# Substitutions in a nanobody against a Pseudomonas response regulator receiver protein

Target, a Pseudomonas response regulator receiver protein: MPIISVSSTEEPVSGSVVIVEDDPLMHRLIVEIFTDLGADSIGFFSADEALMHLLQSKIPCALLITDSTLPGQLYGKELAMMVHQRWPSTPIIVTTGYGTEVSRDLPAGVAFLQKPWSLDQLVQTARHMLKNGH

Starting nanobody, numbered sequentially like the target: QVQLQESGGGLVQAGGSLRLSCAASAALSDFEAVGWYRQAPGKERAAAAAASSGGYTYAADSVKGRFTISRDNAKNTVYLQMNSLKPEDTAVYYCAAVDRYTNKVAYWGQGTQVTVSS

This is the structural model for those sequences.
Amino acid sequence: MPIISVSSTEEPVSGSVVIVEDDPLMHRLIVEIFTDLGADSIGFFSADEALMHLLQSKIPCALLITDSTLPGQLYGKELAMMVHQRWPSTPIIVTTGYGTEVSRDLPAGVAFLQKPWSLDQLVQTARHMLKNGH
Amino acid sequence: QVQLQESGGGLVQAGGSLRLSCAASAALSDFEAVGWYRQAPGKERAAAAAASSGGYTYAADSVKGRFTISRDNAKNTVYLQMNSLKPEDTAVYYCAAVDRYTNKVAYWGQGTQVTVSS
Repeated sequence: MPIISVSSTEEPVSGSVVIVEDDPLMHRLIVEIFTDLGADSIGFFSADEALMHLLQSKIPCALLITDSTLPGQLYGKELAMMVHQRWPSTPIIVTTGYGTEVSRDLPAGVAFLQKPWSLDQLVQTARHMLKNGH
Repeated sequence: QVQLQESGGGLVQAGGSLRLSCAASAALSDFEAVGWYRQAPGKERAAAAAASSGGYTYAADSVKGRFTISRDNAKNTVYLQMNSLKPEDTAVYYCAAVDRYTNKVAYWGQGTQVTVSS
């Protein structure tokens, strides 16, 4: 039986989607999913690399998806807060790892996907935030 | 402890086909994704294909259109159908499973050799 897939009748995800995920299989799956949905998807294995890309870009991305814990000096939650401060209208999804606390201090436009979370939940959250973010 | 066992490797001529199997000791729904890495001689292990529990799939550009991943939930088995094989596909193929709670690869098989002769 076919597995649940994104409906072809839903609007495509357009715009630049920046994805920060250090696990190679999940990284490739997430980037492929958003590319297949129509996004201009670009993936990074660290928040440091993603931040450099975002700072060099003259147009803010349409959506940032980041794991909360990543290798390097910058964590995904810190990246999310910096991006929100600089581009308050950019929707941000922070996916949590095991044992990560959920903060109730998050500004509007920043969502946490708390464990366990699935790729289906990620897609649904992204579509919801993109609709609500104009 | 989850165990993954690969099978189906072997020697095949270029243009031929093989089907790899990865049998898991746990239900496939216990993983967020199951996939295949390969390691060619003298190279680092690299992701080749993956399937999520929700039906999303990935294939590396070098194998896209030639390799197809599928699942048999009743047998707790993931398959990699490899068609139009090329000598550069020669590698040890490893099954890997993503833990649903951490969303990181947590389990590895021991590997199966695929050799494609010209």

All structures and outcomes here were computed, and none was measured in a laboratory.

## Round 1: A50F and Y58W

Compared with the starting design, A50F and Y58W together were predicted to reduce affinity. In CDR2, A50 had touched the target's helical L25 and L29, whereas F50 reached only L25. W58 kept the tyrosine's contacts with target R28, L29 and E32. Binder Y37 and V98 lost L25, so the added bulk may have disturbed neighbouring packing.

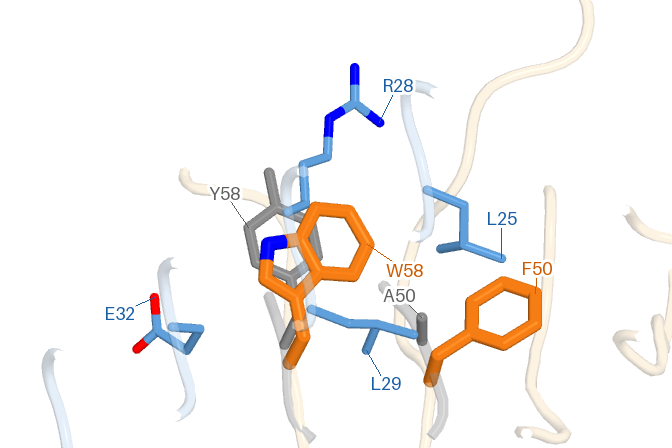
Y58W and A50F beside target L25, R28, L29 and E32, with old side chains gray, new ones orange and target residues blue. Each close-up shows one of several predicted models, with close polar atoms joined by dashes; the discussion ignores those that don't recur across predictions.

## Round 2: N103H and V105S

Within CDR3, N103H and V105S increased predicted affinity, and the pair was carried forward. S105 gave up valine's contact with target L25 but added a side-chain hydrogen bond to D23 alongside the existing backbone bond. H103 stayed against target W117, without the asparagine's hydrogen bond or M26 contact in this model. A hydroxyl suits an aspartate, though neither substitution was tested alone.

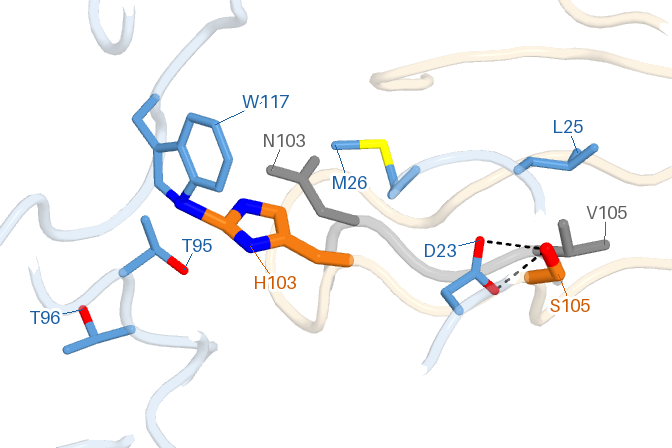
N103H and V105S near target D23, L25, M26 and W117.

## Round 3: Y58F and Y101D

Given Y58F and Y101D, predicted binding rose, making this the incumbent. F58 lay against target L25 and E32 as well as the tyrosine's R28 and L29. In CDR3, D101 stayed near target Y98 and K115 but lost a backbone hydrogen bond to Y98. Either a more hydrophobic ring or an acid near a lysine could have helped.

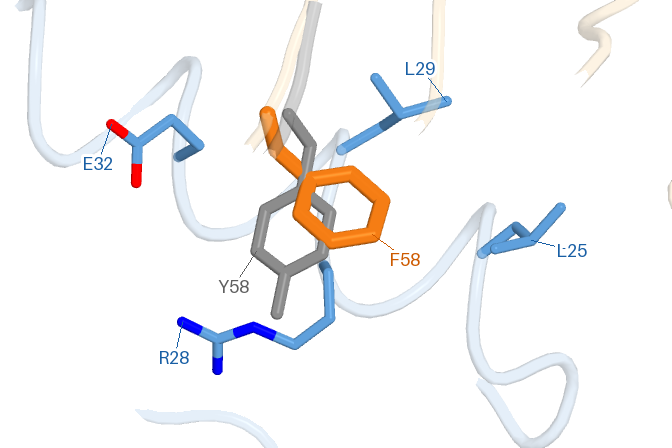
Y58F with target L25, R28, L29 and E32.

## Round 4: E32F

With E32F, the nanobody was expected to grip the target better, and the substitution was kept. In the incumbent, this CDR1 glutamate had touched only target M26, while phenylalanine also reached W117 and L119. Replacing a charge with an aromatic ring probably suited this hydrophobic patch.

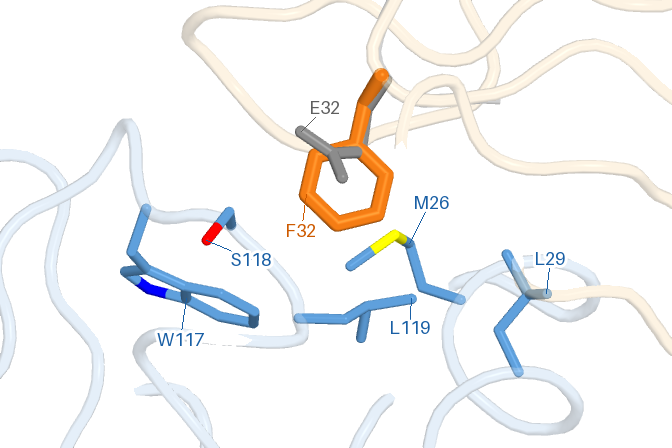
E32F among target M26, L29, W117, S118 and L119.

## Round 5: D101S

Computationally, the binder carrying D101S bound comparably to the incumbent, which stayed. D101 had only grazed target K115 and P116, and serine grazed K115. The negative charge therefore seemed dispensable.

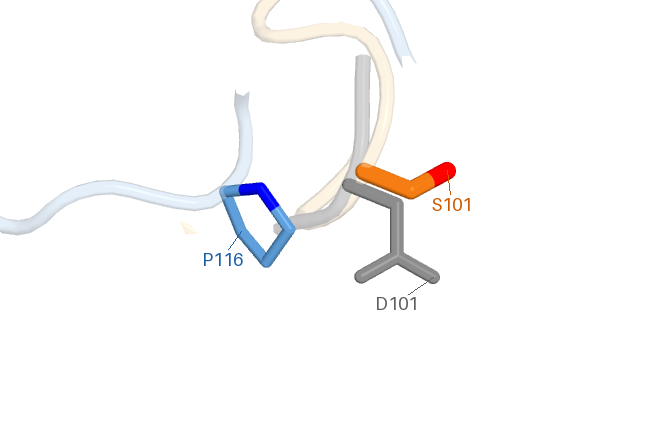
D101S near target P116.

## Round 6: S105H

S105H was predicted to reduce affinity sharply. Histidine kept the backbone hydrogen bond to target D23 but lost the side-chain one. Binder A47 also lost target P24, and A50 and F58 lost L25, suggesting that the ring had nudged the nanobody away from the start of that helix.

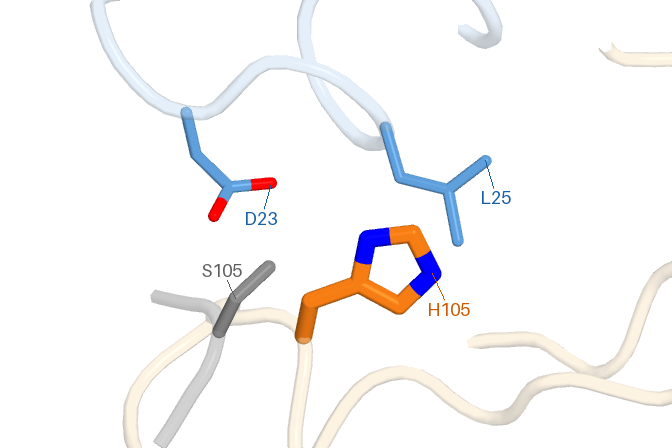
S105H beside target D23 and L25.

## Round 7: F32E and S105T

The combination of F32E and S105T decreased predicted affinity. Threonine preserved both backbone and side-chain hydrogen bonds to target D23, but the restored glutamate lost W117 and L119, and binder T102 and H103 loosened from target K115. Given round 4, the reversal at position 32 was the likelier cause.

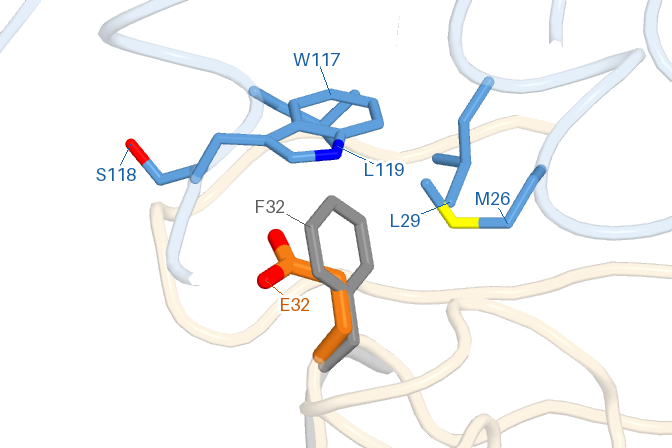
F32E facing target M26, W117 and L119.

## Round 8: D101L and S105E

With D101L and S105E, modelled binding dropped steeply. L101 made fuller contact than aspartate had, resting against target Y98 and P116. E105, however, replaced serine's side-chain hydrogen bond with a negative charge close to target D23. Repulsion was a plausible cause, although the pair did not isolate it.

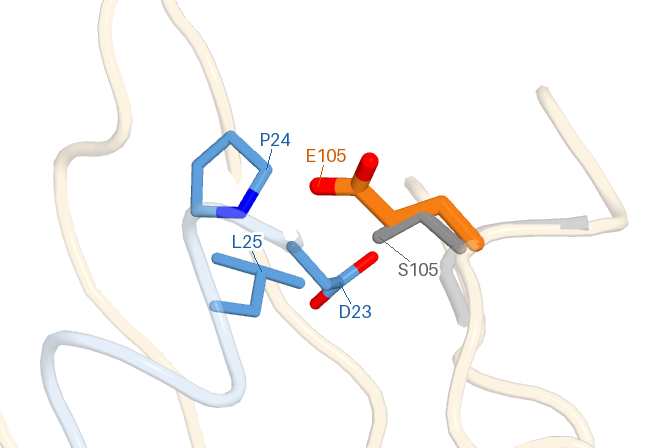
S105E next to target D23, P24 and L25.

## Round 9: F58L and H103Y

Carrying F58L and H103Y, the nanobody was expected to grip far worse. L58 lost target L25 and R28. In the incumbent's model, H103 had touched target M26, K115, P116 and W117 and hydrogen-bonded to the W117 backbone. Tyrosine kept only the K115 and W117 contacts, without the bond, and the whole pose shifted.

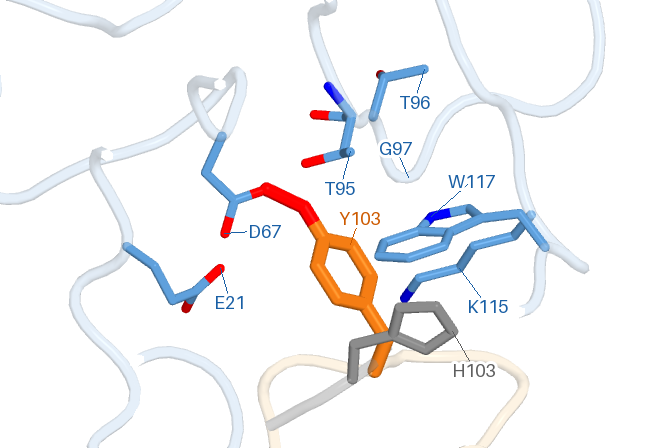
H103Y near target T95, K115 and W117.

## Round 10: F32I and Y56R

In the calculation, the F32I and Y56R variant bound less well than the incumbent. I32 touched target M26 but fell short of W117 and L119. In CDR2, Y56 had covered target I33, L119 and D120 and hydrogen-bonded to D120. Arginine kept only I33 and formed no salt bridge with the aspartate. Both substitutions thus uncovered L119, which may explain the decline.

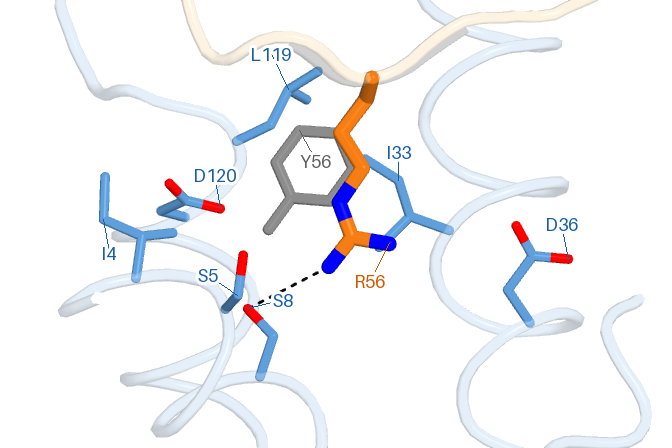
Y56R with target I33, L119 and D120.

## Round 11: S105K

S105K was predicted to weaken binding greatly. A lysine might have been expected to pair with target D23, serine's hydrogen-bond partner, but the model could not place this variant reliably. Its contacts were therefore unreadable, though the result fitted a site with little room for long side chains.

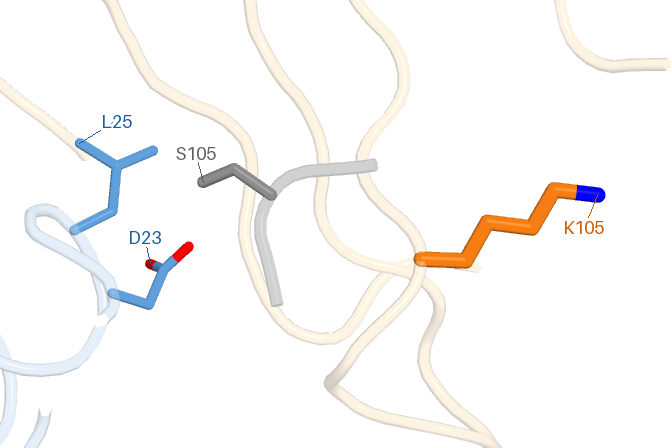
S105K, laid onto the incumbent's pose, beside target D23 and L25.

## Round 12: G55R and F58L

Together, G55R and F58L lowered predicted affinity by a wide margin. G55 in CDR2 had made no lasting contact, and arginine formed a salt bridge with target D120. L58, however, lost target L25 and E32, and binder A50 lost L25 too. The new charge pair did not rescue the design.

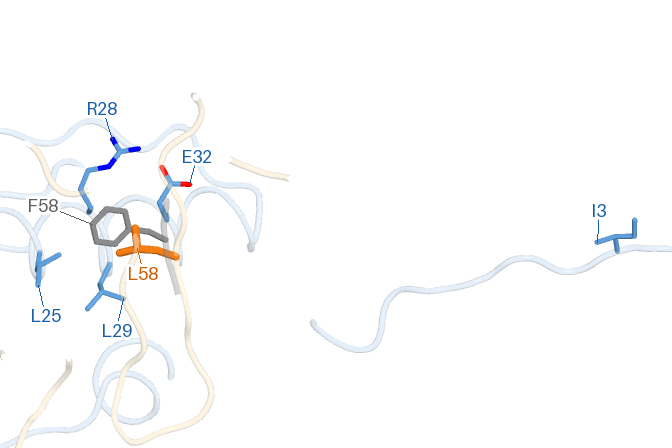
F58L against target L25, R28, L29 and E32.

## Round 13: R100D

Given R100D, computed binding fell. This CDR3 arginine had only brushed target P116, aspartate made no persistent contact, and binder H103 lost P116. Such small changes explained little, although an added negative charge might have been unfavourable near the target's acidic loops.

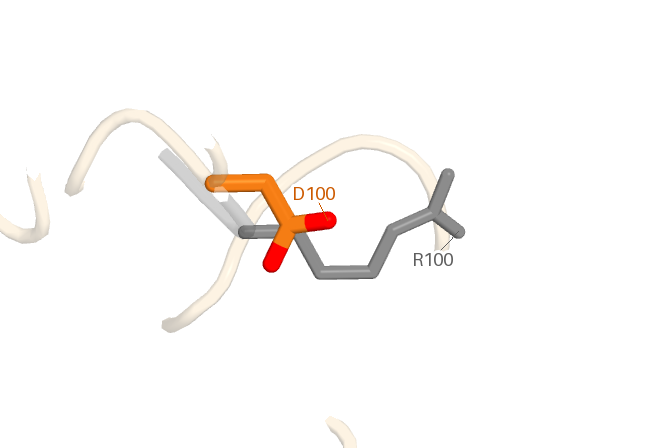
R100D, with no target residue close enough to be drawn.

## Round 14: F58L

With F58L alone, the nanobody was predicted to grip worse. Leucine kept target R28, L29 and E32, but both it and binder A50 lost L25, which the broader ring apparently helped to cover. The loss was milder than in rounds 9 and 12, suggesting that H103Y and G55R had each added a cost there.

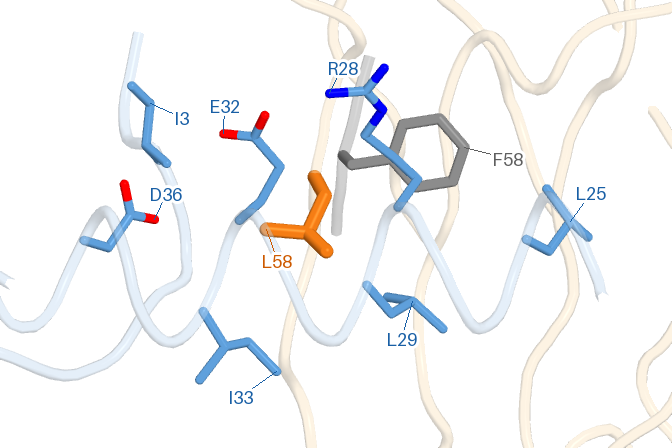
F58L alongside target L25, R28, L29, E32 and I33.

## Round 15: T102G

Computationally, the T102G variant bound far less well than the incumbent. The backbone of T102 had hydrogen-bonded to target K115, whereas glycine merely skimmed G97. Farther away, binder Y56 lost target D120. Glycine's flexibility may have unsettled CDR3 and, with it, the nanobody's seating.

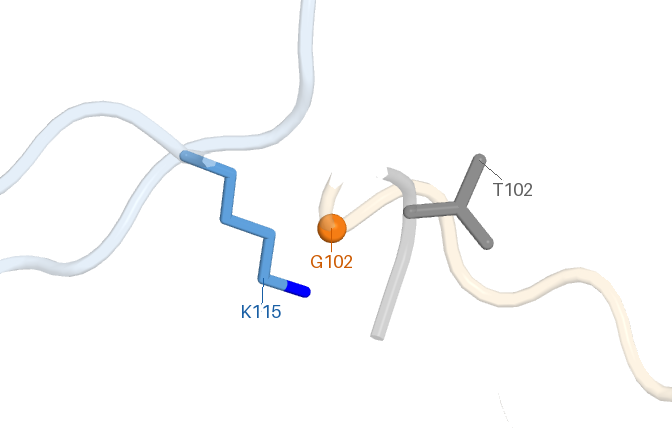
T102G near target K115.

## Round 16: F58E and K104Y

F58E with K104Y was predicted to reduce affinity severely, and no reliable binding arrangement emerged. K104 in CDR3 had formed salt bridges with target E21, D22 and D67, which a neutral tyrosine cannot do. Glutamate at 58 put a charge where a ring had covered target L25 and L29. Either could have been damaging.

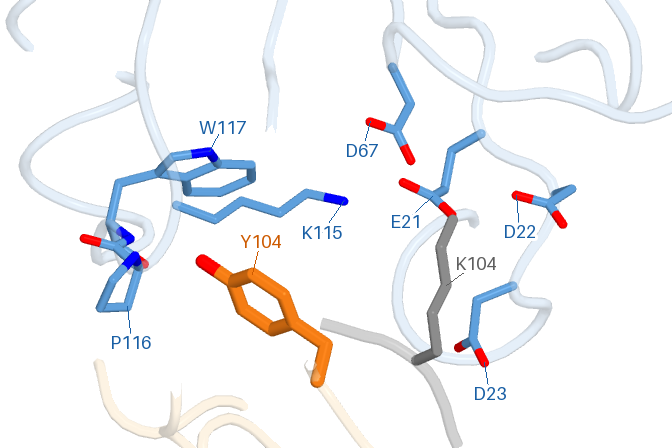
K104Y, laid onto the incumbent's pose, near target E21, D22, D67 and K115.

## Round 17: S105P

The S105P substitution greatly decreased predicted affinity. Proline has neither a backbone NH nor a hydroxyl, and serine's hydrogen bonds to target D23 gave way to a glancing contact. Binder Y37 and A47 also lost target P24, consistent with the D23 bonds anchoring this region.

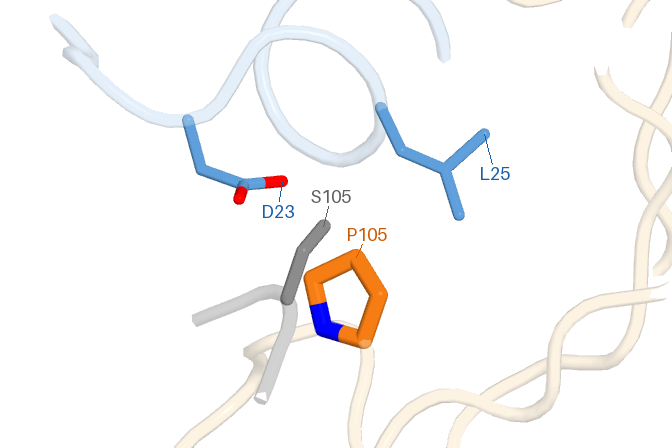
S105P beside target D23 and L25.

## Round 18: Y56Q and T57F

Given Y56Q and T57F, predicted binding stayed level, and the incumbent remained. Q56 kept target I33 and L119 but lost D120, while F57, like the threonine before it, only skirted L29. The hydrogen bond to D120 seemed dispensable, at least in this pairing.

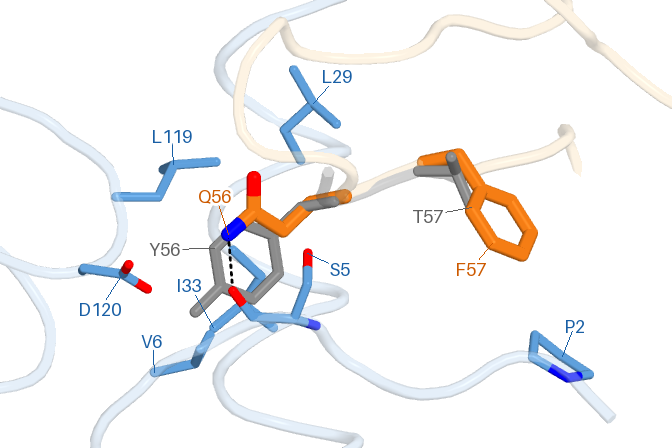
Y56Q and T57F near target L29, I33, L119 and D120.

## The final design

The best design came from round 4. It carried E32F, Y58F, Y101D, N103H and V105S and was predicted to bind far better than the start, with a confidently modelled interface.

Final sequence: QVQLQESGGGLVQAGGSLRLSCAASAALSDFFAVGWYRQAPGKERAAAAAASSGGYTFAADSVKGRFTISRDNAKNTVYLQMNSLKPEDTAVYYCAAVDRDTHKSAYWGQGTQVTVSS

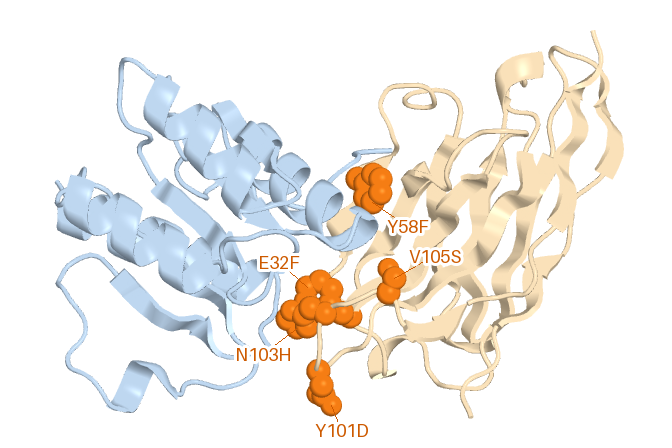
The final complex, with the target pale blue, the nanobody pale orange and the side chains that differ from the start as orange spheres.

## What this target wants from a binder

The predictions favoured aromatic cover for the target's hydrophobic surface: phenylalanine at binder position 32 against M26, W117 and L119, and at 58 against L25 and L29. Leucine at 58 fared worse, as did enlarging 50 and 58 together. At 56, tyrosine or glutamine maintained contact with target I33 and L119.

In CDR3, the predictions favoured precise polar contacts. Binder T102 bonded through its backbone to target K115, H103 lay against W117, and K104 paired with the acidic E21, D22 and D67, though K104 was never changed alone. Position 105 was best served by a small hydroxyl side chain and a free backbone NH, both available to target D23. Position 101 accepted aspartate or serine.

The predictions argued against bulky or charged residues or proline at 105, glycine at 102, aspartate at 100 and glutamate at 32, and, less directly, against tyrosine at 103 and arginine at 55.